# Tuning a minibinder against a bacterial response regulator receiver

The target is the receiver domain of a bacterial response regulator, a fold that typically relays signals through phosphorylation.

Target sequence: MEKLQIICVDDQREVLAAVKKDLEIFEEYCELHTCETADEAEELFQELKEEQKPVALIICDHIMPGENGIDFFIRLNRDGQLNKTQKMLLTGLATHQETIKAINEANIDFYIEKPWVQVEFQNAVKKLLTRFILKNDLNKADFKPLLDEDELKKFEA

Starting minibinder: SERERIREEAEEIIEILVGKNNDLKRQIIKMLLKRYPPEFYDILEDVLEDYEEERRIYEEVRRRMQ

Predicted starting complex, target first:
Amino acid sequence: MEKLQIICVDDQREVLAAVKKDLEIFEEYCELHTCETADEAEELFQELKEEQKPVALIICDHIMPGENGIDFFIRLNRDGQLNKTQKMLLTGLATHQETIKAINEANIDFYIEKPWVQVEFQNAVKKLLTRFILKNDLNKADFKPLLDEDELKKFEA
Amino acid sequence: SERERIREEAEEIIEILVGKNNDLKRQIIKMLLKRYPPEFYDILEDVLEDYEEERRIYEEVRRRMQ
Repeated sequence: MEKLQIICVDDQREVLAAVKKDLEIFEEYCELHTCETADEAEELFQELKEEQKPVALIICDHIMPGENGIDFFIRLNRDGQLNKTQKMLLTGLATHQETIKAINEANIDFYIEKPWVQVEFQNAVKKLLTRFILKNDLNKADFKPLLDEDELKKFEA
Repeated sequence: SERERIREEAEEIIEILVGKNNDLKRQIIKMLLKRYPPEFYDILEDVLEDYEEERRIYEEVRRRMQ
């Protein structure tokens, strides 16, 4: 069974540590990677693709030095590379125009405001991982404890 | 005016949410309710009159905020 790959991108190390702690419950099924910059995350994404490891979810902060998270999602999805990857924006502040861009251009699948509630974050990740499993026709039996019942119902309808 | 600006912003965001998944809609609507003081919620409600699904989600979010 190949583990699902999760990439978390945030320039604040304390945020990365908190995400890592919150997602430990998924460690049997998922491998979490933490990156501090968009360039580091892109390099990792391409390495995982070359290794044919499934990148299920990218969690990215918007406010980062250099390239912001919304622009990163847009750039990395050049030629549709992220069409099957779930995109979560994890951010503290978004302007009106940034919100529009995240939804229309980056096609984010989920938005979470910092600071977050652990259970809500874990449930959101579970839903997004389930969407990835379903969209990519992976063997549901391999991931049974990870599957979100509401997402299963939506897919079967 | 400030009310006119808020209406234009809210309408633009609600319009782009049409067709998106409900979890994303819920999170964005929660963000709008935090962004604007409660005295402007009548503006959000007026905009939502034309958006049935988004209005139902708004009502759900408002009930949980009470």

The site spans a target helix carrying H96, T99, I100, I103 and N104, and a neighbouring strand with F110 and Y111, bordered by charged residues such as E113 and R131. The binder covers it with helices 1 and 2 and their connecting loop. Below, residues numbered up to 66 are the binder's, and higher ones are the target's.

All structures and effects here come from computer prediction, so real binding may differ.

## 1. I13→V

Shortening I13 in helix 1 to valine is predicted to be tolerated, with no clear gain. Isoleucine touches the target's H96, whereas valine touches T99. One contact replaces another, and the starting design remains the current lead.

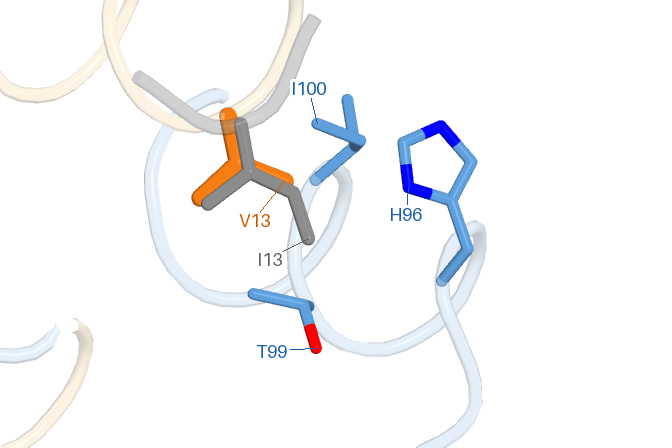
I13→V near H96, T99 and I100, with the old side chain gray, the new one orange and target residues blue. Here and below, any dashes link polar atoms that lie close in one sampled model; the text follows the consensus of the predictions, so the two can differ.

## 2. I16→A

With I16→A in helix 1, the modelled interaction gets stronger. Isoleucine spans I100, I103 and N104, while alanine touches only I103. However, I13 now reaches I100, L17 meets I103, and the backbone of E9 hydrogen-bonds to H96, although K34 loses its salt bridge to E113. Removing bulk probably lets the helices settle together. This mutant becomes the current lead.

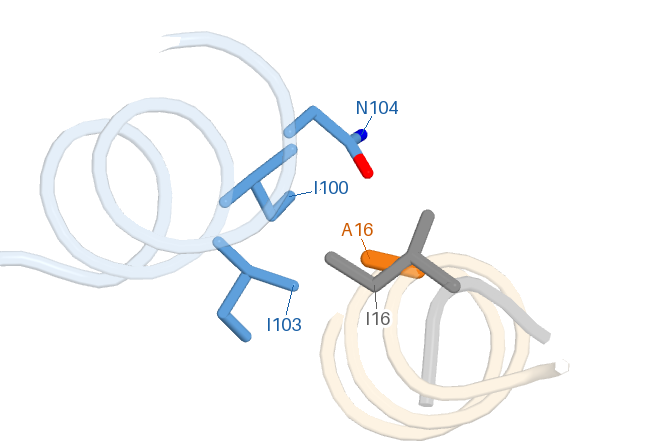
I16→A beside the target's I100, I103 and N104.

## 3. K20→I, D23→Q, L24→F, M31→H

This combination is predicted to bind far more weakly, and no reliable bound arrangement emerges. In the current lead, loop residue K20 touches I103. On helix 2, D23 pairs with K127, R131 and K154, L24 rests against I108 and F110, and M31 meets Y111 and E113. Lost charge pairing or crowding could be responsible, but the mutations cannot be separated.

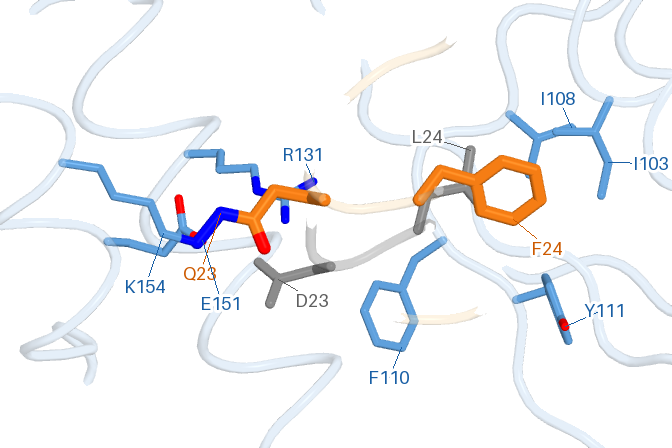
D23→Q and L24→F, with target residues including I108, F110 and R131.

## 4. M31→Y

Tyrosine at position 31 is expected to reduce affinity. Methionine lies against Y111 and E113; the ring instead contacts L93 and T99 and hydrogen-bonds to the backbone of A94. K34 also regains E113. These additions apparently do not compensate for replacing a flexible side chain that fits along the strand, so M31 stays.

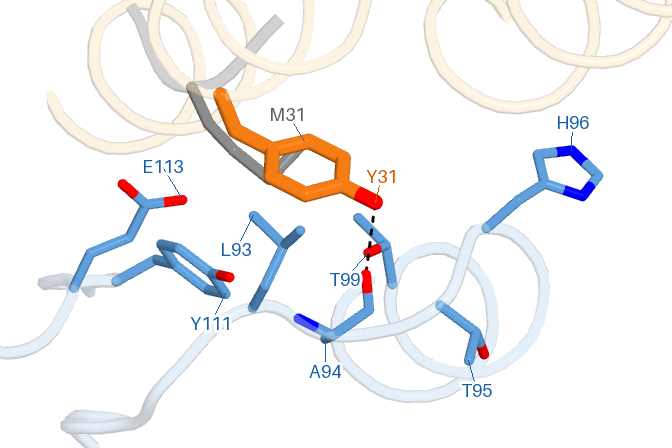
M31→Y among the target's L93, A94, T99, Y111 and E113.

## 5. L17→H

The L17→H mutant, altered in helix 1, is predicted to bind worse. Both side chains touch I103, but a polar imidazole is probably a poorer partner for that hydrocarbon surface. Leucine is kept, even though the mutant adds a Q27 hydrogen bond to the Y111 backbone and restores the K34–E113 salt bridge.

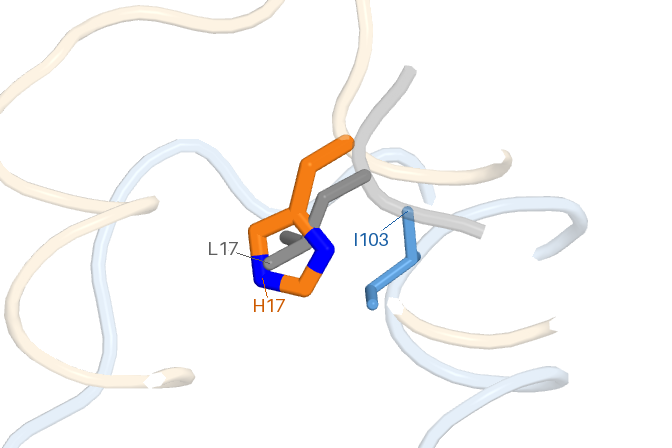
L17→H next to the target's I103.

## 6. Q27→S

Serine in place of Q27, in helix 2, is predicted to be advantageous. It keeps glutamine's contacts with F110 and Y111 and adds a hydrogen bond to the Y111 backbone. A short side chain plausibly suits this close approach to the strand. Nearby, N21 switches its hydrogen bond from the D109 backbone to R131, and L24 picks up D109, while I28 leaves T99 and R26 nears the like-charged K154. S27 joins the current lead.

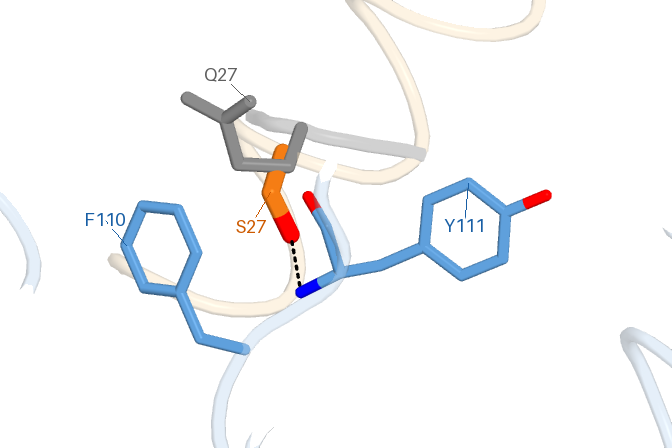
Q27→S against the target's F110 and Y111.

## 7. E12→T, A16→F, S27→V, R35→F

Together these are predicted to be severely damaging, leaving the binder without a convincing placement. E12 normally hydrogen-bonds to H96, S27 to the Y111 backbone, and R35 to Y111 and the A94 backbone, with a salt bridge to E113 as well. The replacements shorten or remove these polar groups and put a large ring where A16 faces I103. Any of them could contribute.

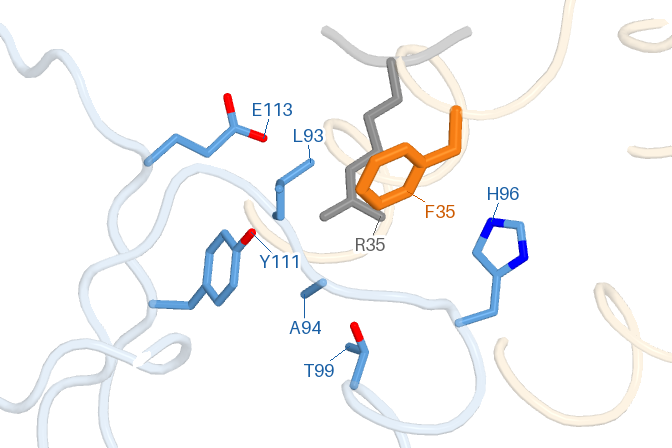
R35→F with the target's A94, Y111 and E113 among the surrounding residues.

## 8. M31→F

The modelled interaction gets weaker with M31→F. Phenylalanine retains the contacts with Y111 and E113, and I28 regains T99, but R35 loses its hydrogen bond to Y111. Since tyrosine also falls short, this spot seems to suit a flexible chain better than a rigid ring. Methionine is retained.

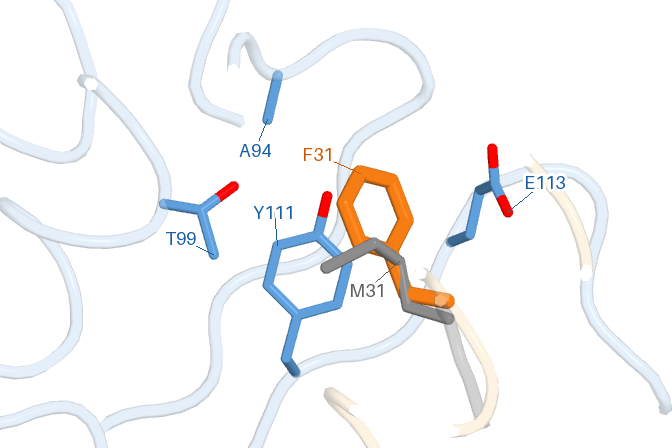
M31→F near the target's A94, T99, Y111 and E113.

## 9. E45→D

Predicted binding is essentially unchanged by E45→D. This position is on helix 3, where neither acid makes lasting contact with the target, and the charge is conserved. The mutation is not carried forward.

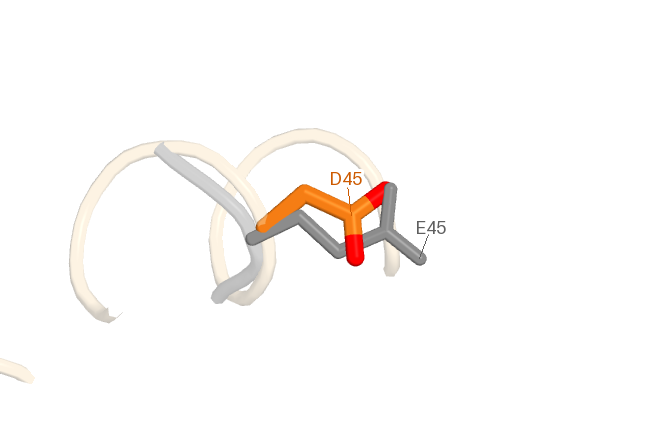
E45→D, with no target residue close enough to show.

## 10. A16→Q

Glutamine at position 16 is predicted to bind more weakly than alanine. It extends from I103 to I100 and N104, even hydrogen-bonding to N104, and I13 gains T99, while R35 loses its bond to Y111. As with the original isoleucine, a larger side chain touches more but may hinder the overall fit. A16 stays.

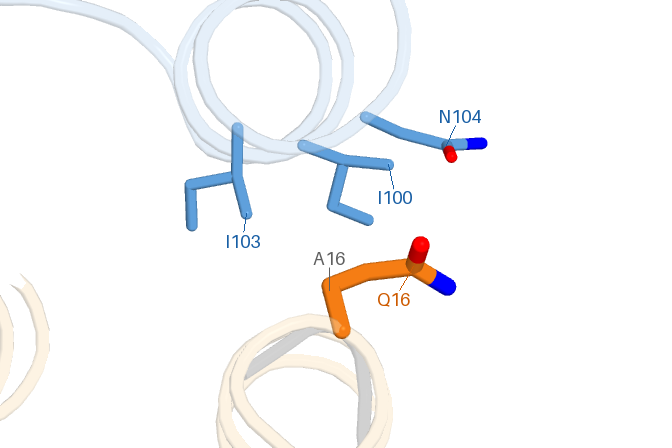
A16→Q facing the target's I100, I103 and N104.

## 11. K30→R

The helix 2 mutation K30→R is predicted to be neutral. Lysine forms a salt bridge with E120, whereas arginine finds no steady partner. That suggests the bridge contributes little, and the current lead is unchanged.

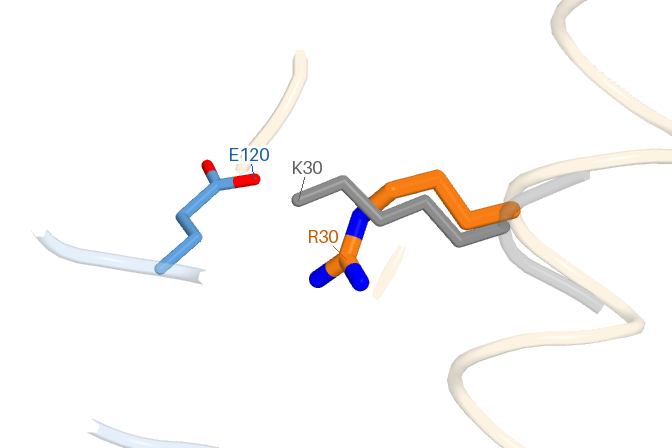
K30→R and the target's E120.

## 12. E8→R, A10→V, I13→V, P37→G

This set is expected to enhance affinity, and it becomes the current lead. Positions 8 and 10 in helix 1 and 37 in a loop have no steady target contact before or after, and V13 keeps isoleucine's contacts with H96 and I100. A16 gains I100, while E12 rests less against H96 but keeps its hydrogen bond.

These small shifts do not clearly explain the gain. I13→V alone is neutral in the starting design, and no single mutation can be credited here.

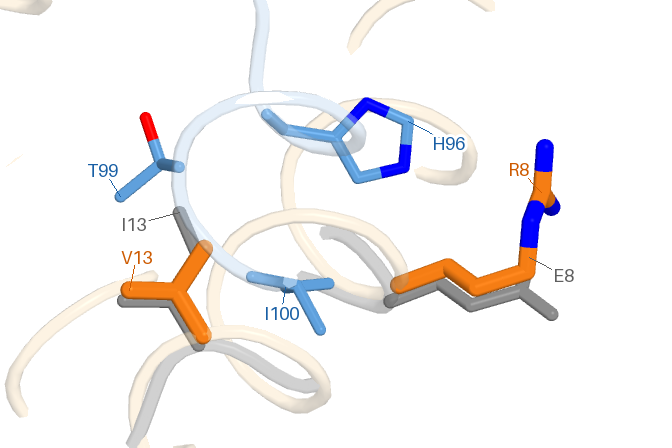
I13→V and E8→R, shown with the target's H96, T99 and I100.

## 13. E9→K, A16→E, M31→I, R35→W

The mutant is predicted to bind much worse, with no dependable docking position. It reverses the charge of E9 beside H96, puts an acid against I100 and I103, branches the side chain facing Y111, and removes the arginine linking A94 and E113. Each change is a plausible liability, but none is isolated.

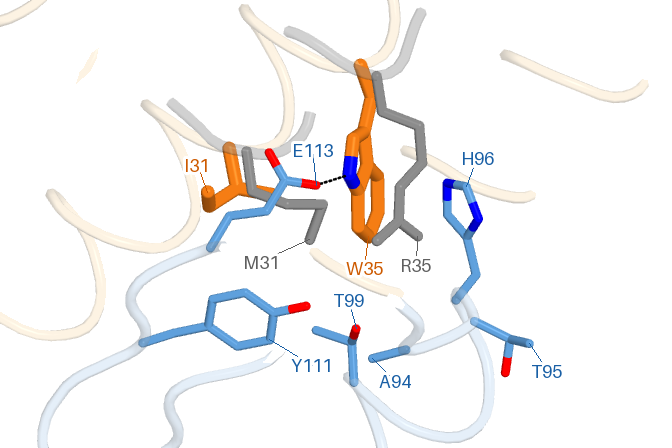
R35→W and M31→I near the target's A94, Y111 and E113.

## 14. E12→D, L17→F, L24→P, R35→W

A large loss of affinity is expected here, and the complex cannot be modelled with confidence. Proline may distort helix 2 just where L24 meets I108, D109 and F110. The mutant also shortens the acid that reaches H96, enlarges the residue facing I103, and removes the charge paired with E113, so the blame may be shared.

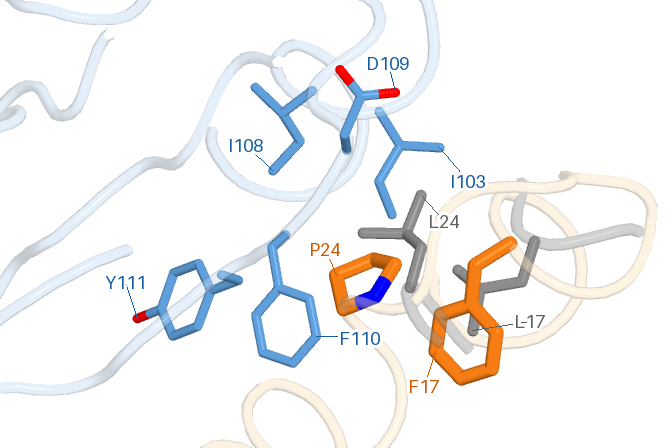
L24→P and L17→F beside the target's I103, I108, D109 and F110.

## 15. L17→T, D23→S, M31→Q, R35→Q

With these polar replacements, the modelled interaction gets much weaker. T17 only grazes I103. S23 still touches F110, but has a hydrogen bond to R131 where aspartate has a salt bridge. Q31 keeps Y111 but not E113, Q35 holds neither A94 nor E113, and K30 loses E120. The interface appears to loosen in several places at once.

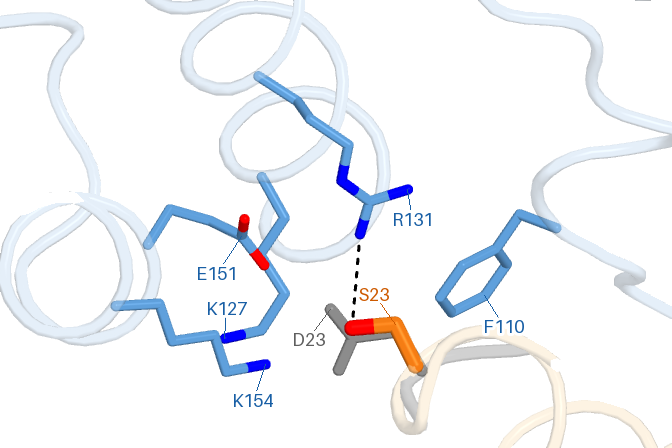
D23→S among the target's F110, K127, R131, E151 and K154.

## 16. E9→Q, A16→V, L17→Y, R26→Q

This group is predicted to be highly damaging, although most contacts survive. Q9 still touches H96, Y17 still meets I103, and Q26 removes a like-charge encounter with K154. V16 adds N104 and E12 leans on H96 again, but V13 loses I100. Extra bulk at 16 and 17 may disturb the seating of helix 1, though neither mutation is tested alone.

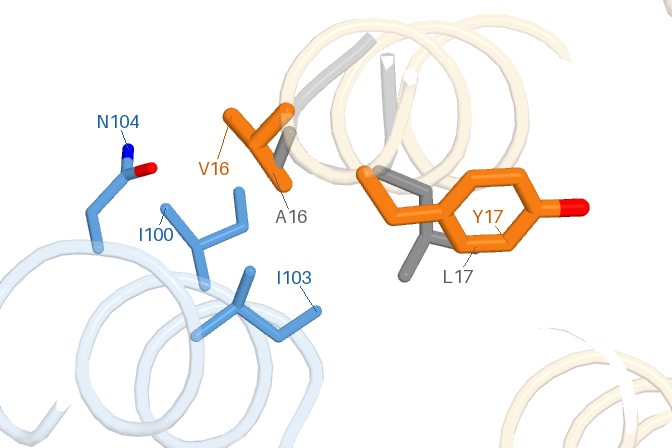
A16→V and L17→Y opposite the target's I100, I103 and N104.

## 17. K20→D

Aspartate at loop position 20 is expected to reduce affinity. Lysine touches I103, probably through its long hydrocarbon stem, which aspartate lacks. That contact disappears, L24 gains I103 as I28 loses it, and N21 swings from R131 back to the D109 backbone. K20 is kept.

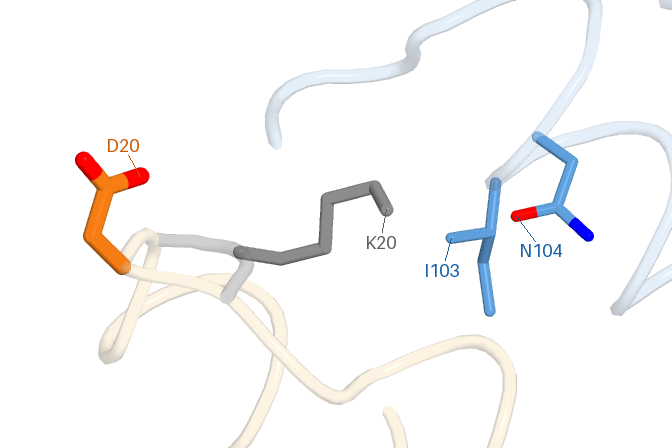
K20→D near the target's I103 and N104.

## 18. E15→R

Reversing the charge with E15→R is predicted to be tolerated, without benefit. Although it sits in helix 1, neither side chain steadily engages the target, which probably explains the indifference. The current lead stands.

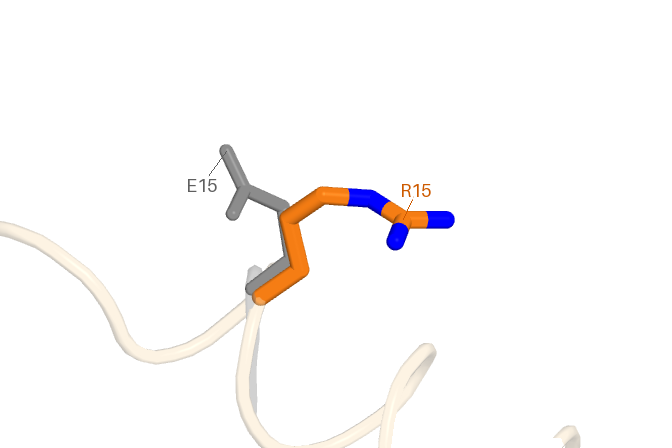
E15→R, with no target residue near enough to be drawn.

## What the predictions favor for this target

The best design is mutant 12, carrying E8→R, A10→V, I13→V, I16→A, Q27→S and P37→G. It is predicted to bind far more tightly than the start, with a confidently modelled interface.

Final sequence: SERERIRREVEEVIEALVGKNNDLKRSIIKMLLKRYGPEFYDILEDVLEDYEEERRIYEEVRRRMQ

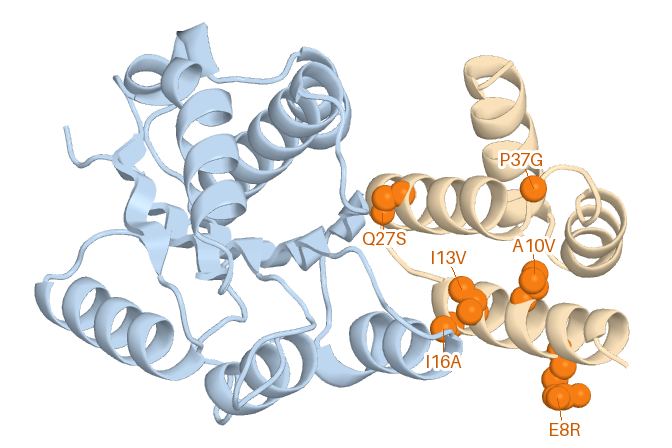
The final complex, with the target pale blue, the binder pale orange and side chains that differ from the start as orange spheres.

Against the target's H96, I100 and I103, the predictions favor a compact, mostly nonpolar face: valine or isoleucine at 13, alanine at 16, leucine at 17, and a long side chain such as lysine at 20. Along the strand, they favor serine at 27 to reach the Y111 backbone and flexible methionine at 31, with L24 and I28 supplying hydrophobic contact.

Polar links surround this core: E12 to H96, N21 and D23 to R131, and R35 to A94 and E113. They are sensible to keep, although E12, D23 and R35 are changed only in combinations and N21 is never varied. Positions 15, 30 and 45 accept the substitutions tried.

The models argue against larger residues at 16, histidine at 17, aspartate at 20, aromatic rings at 31, and replacing several interface residues at once. On this surface, a close overall fit appears to matter more than how much any one side chain touches.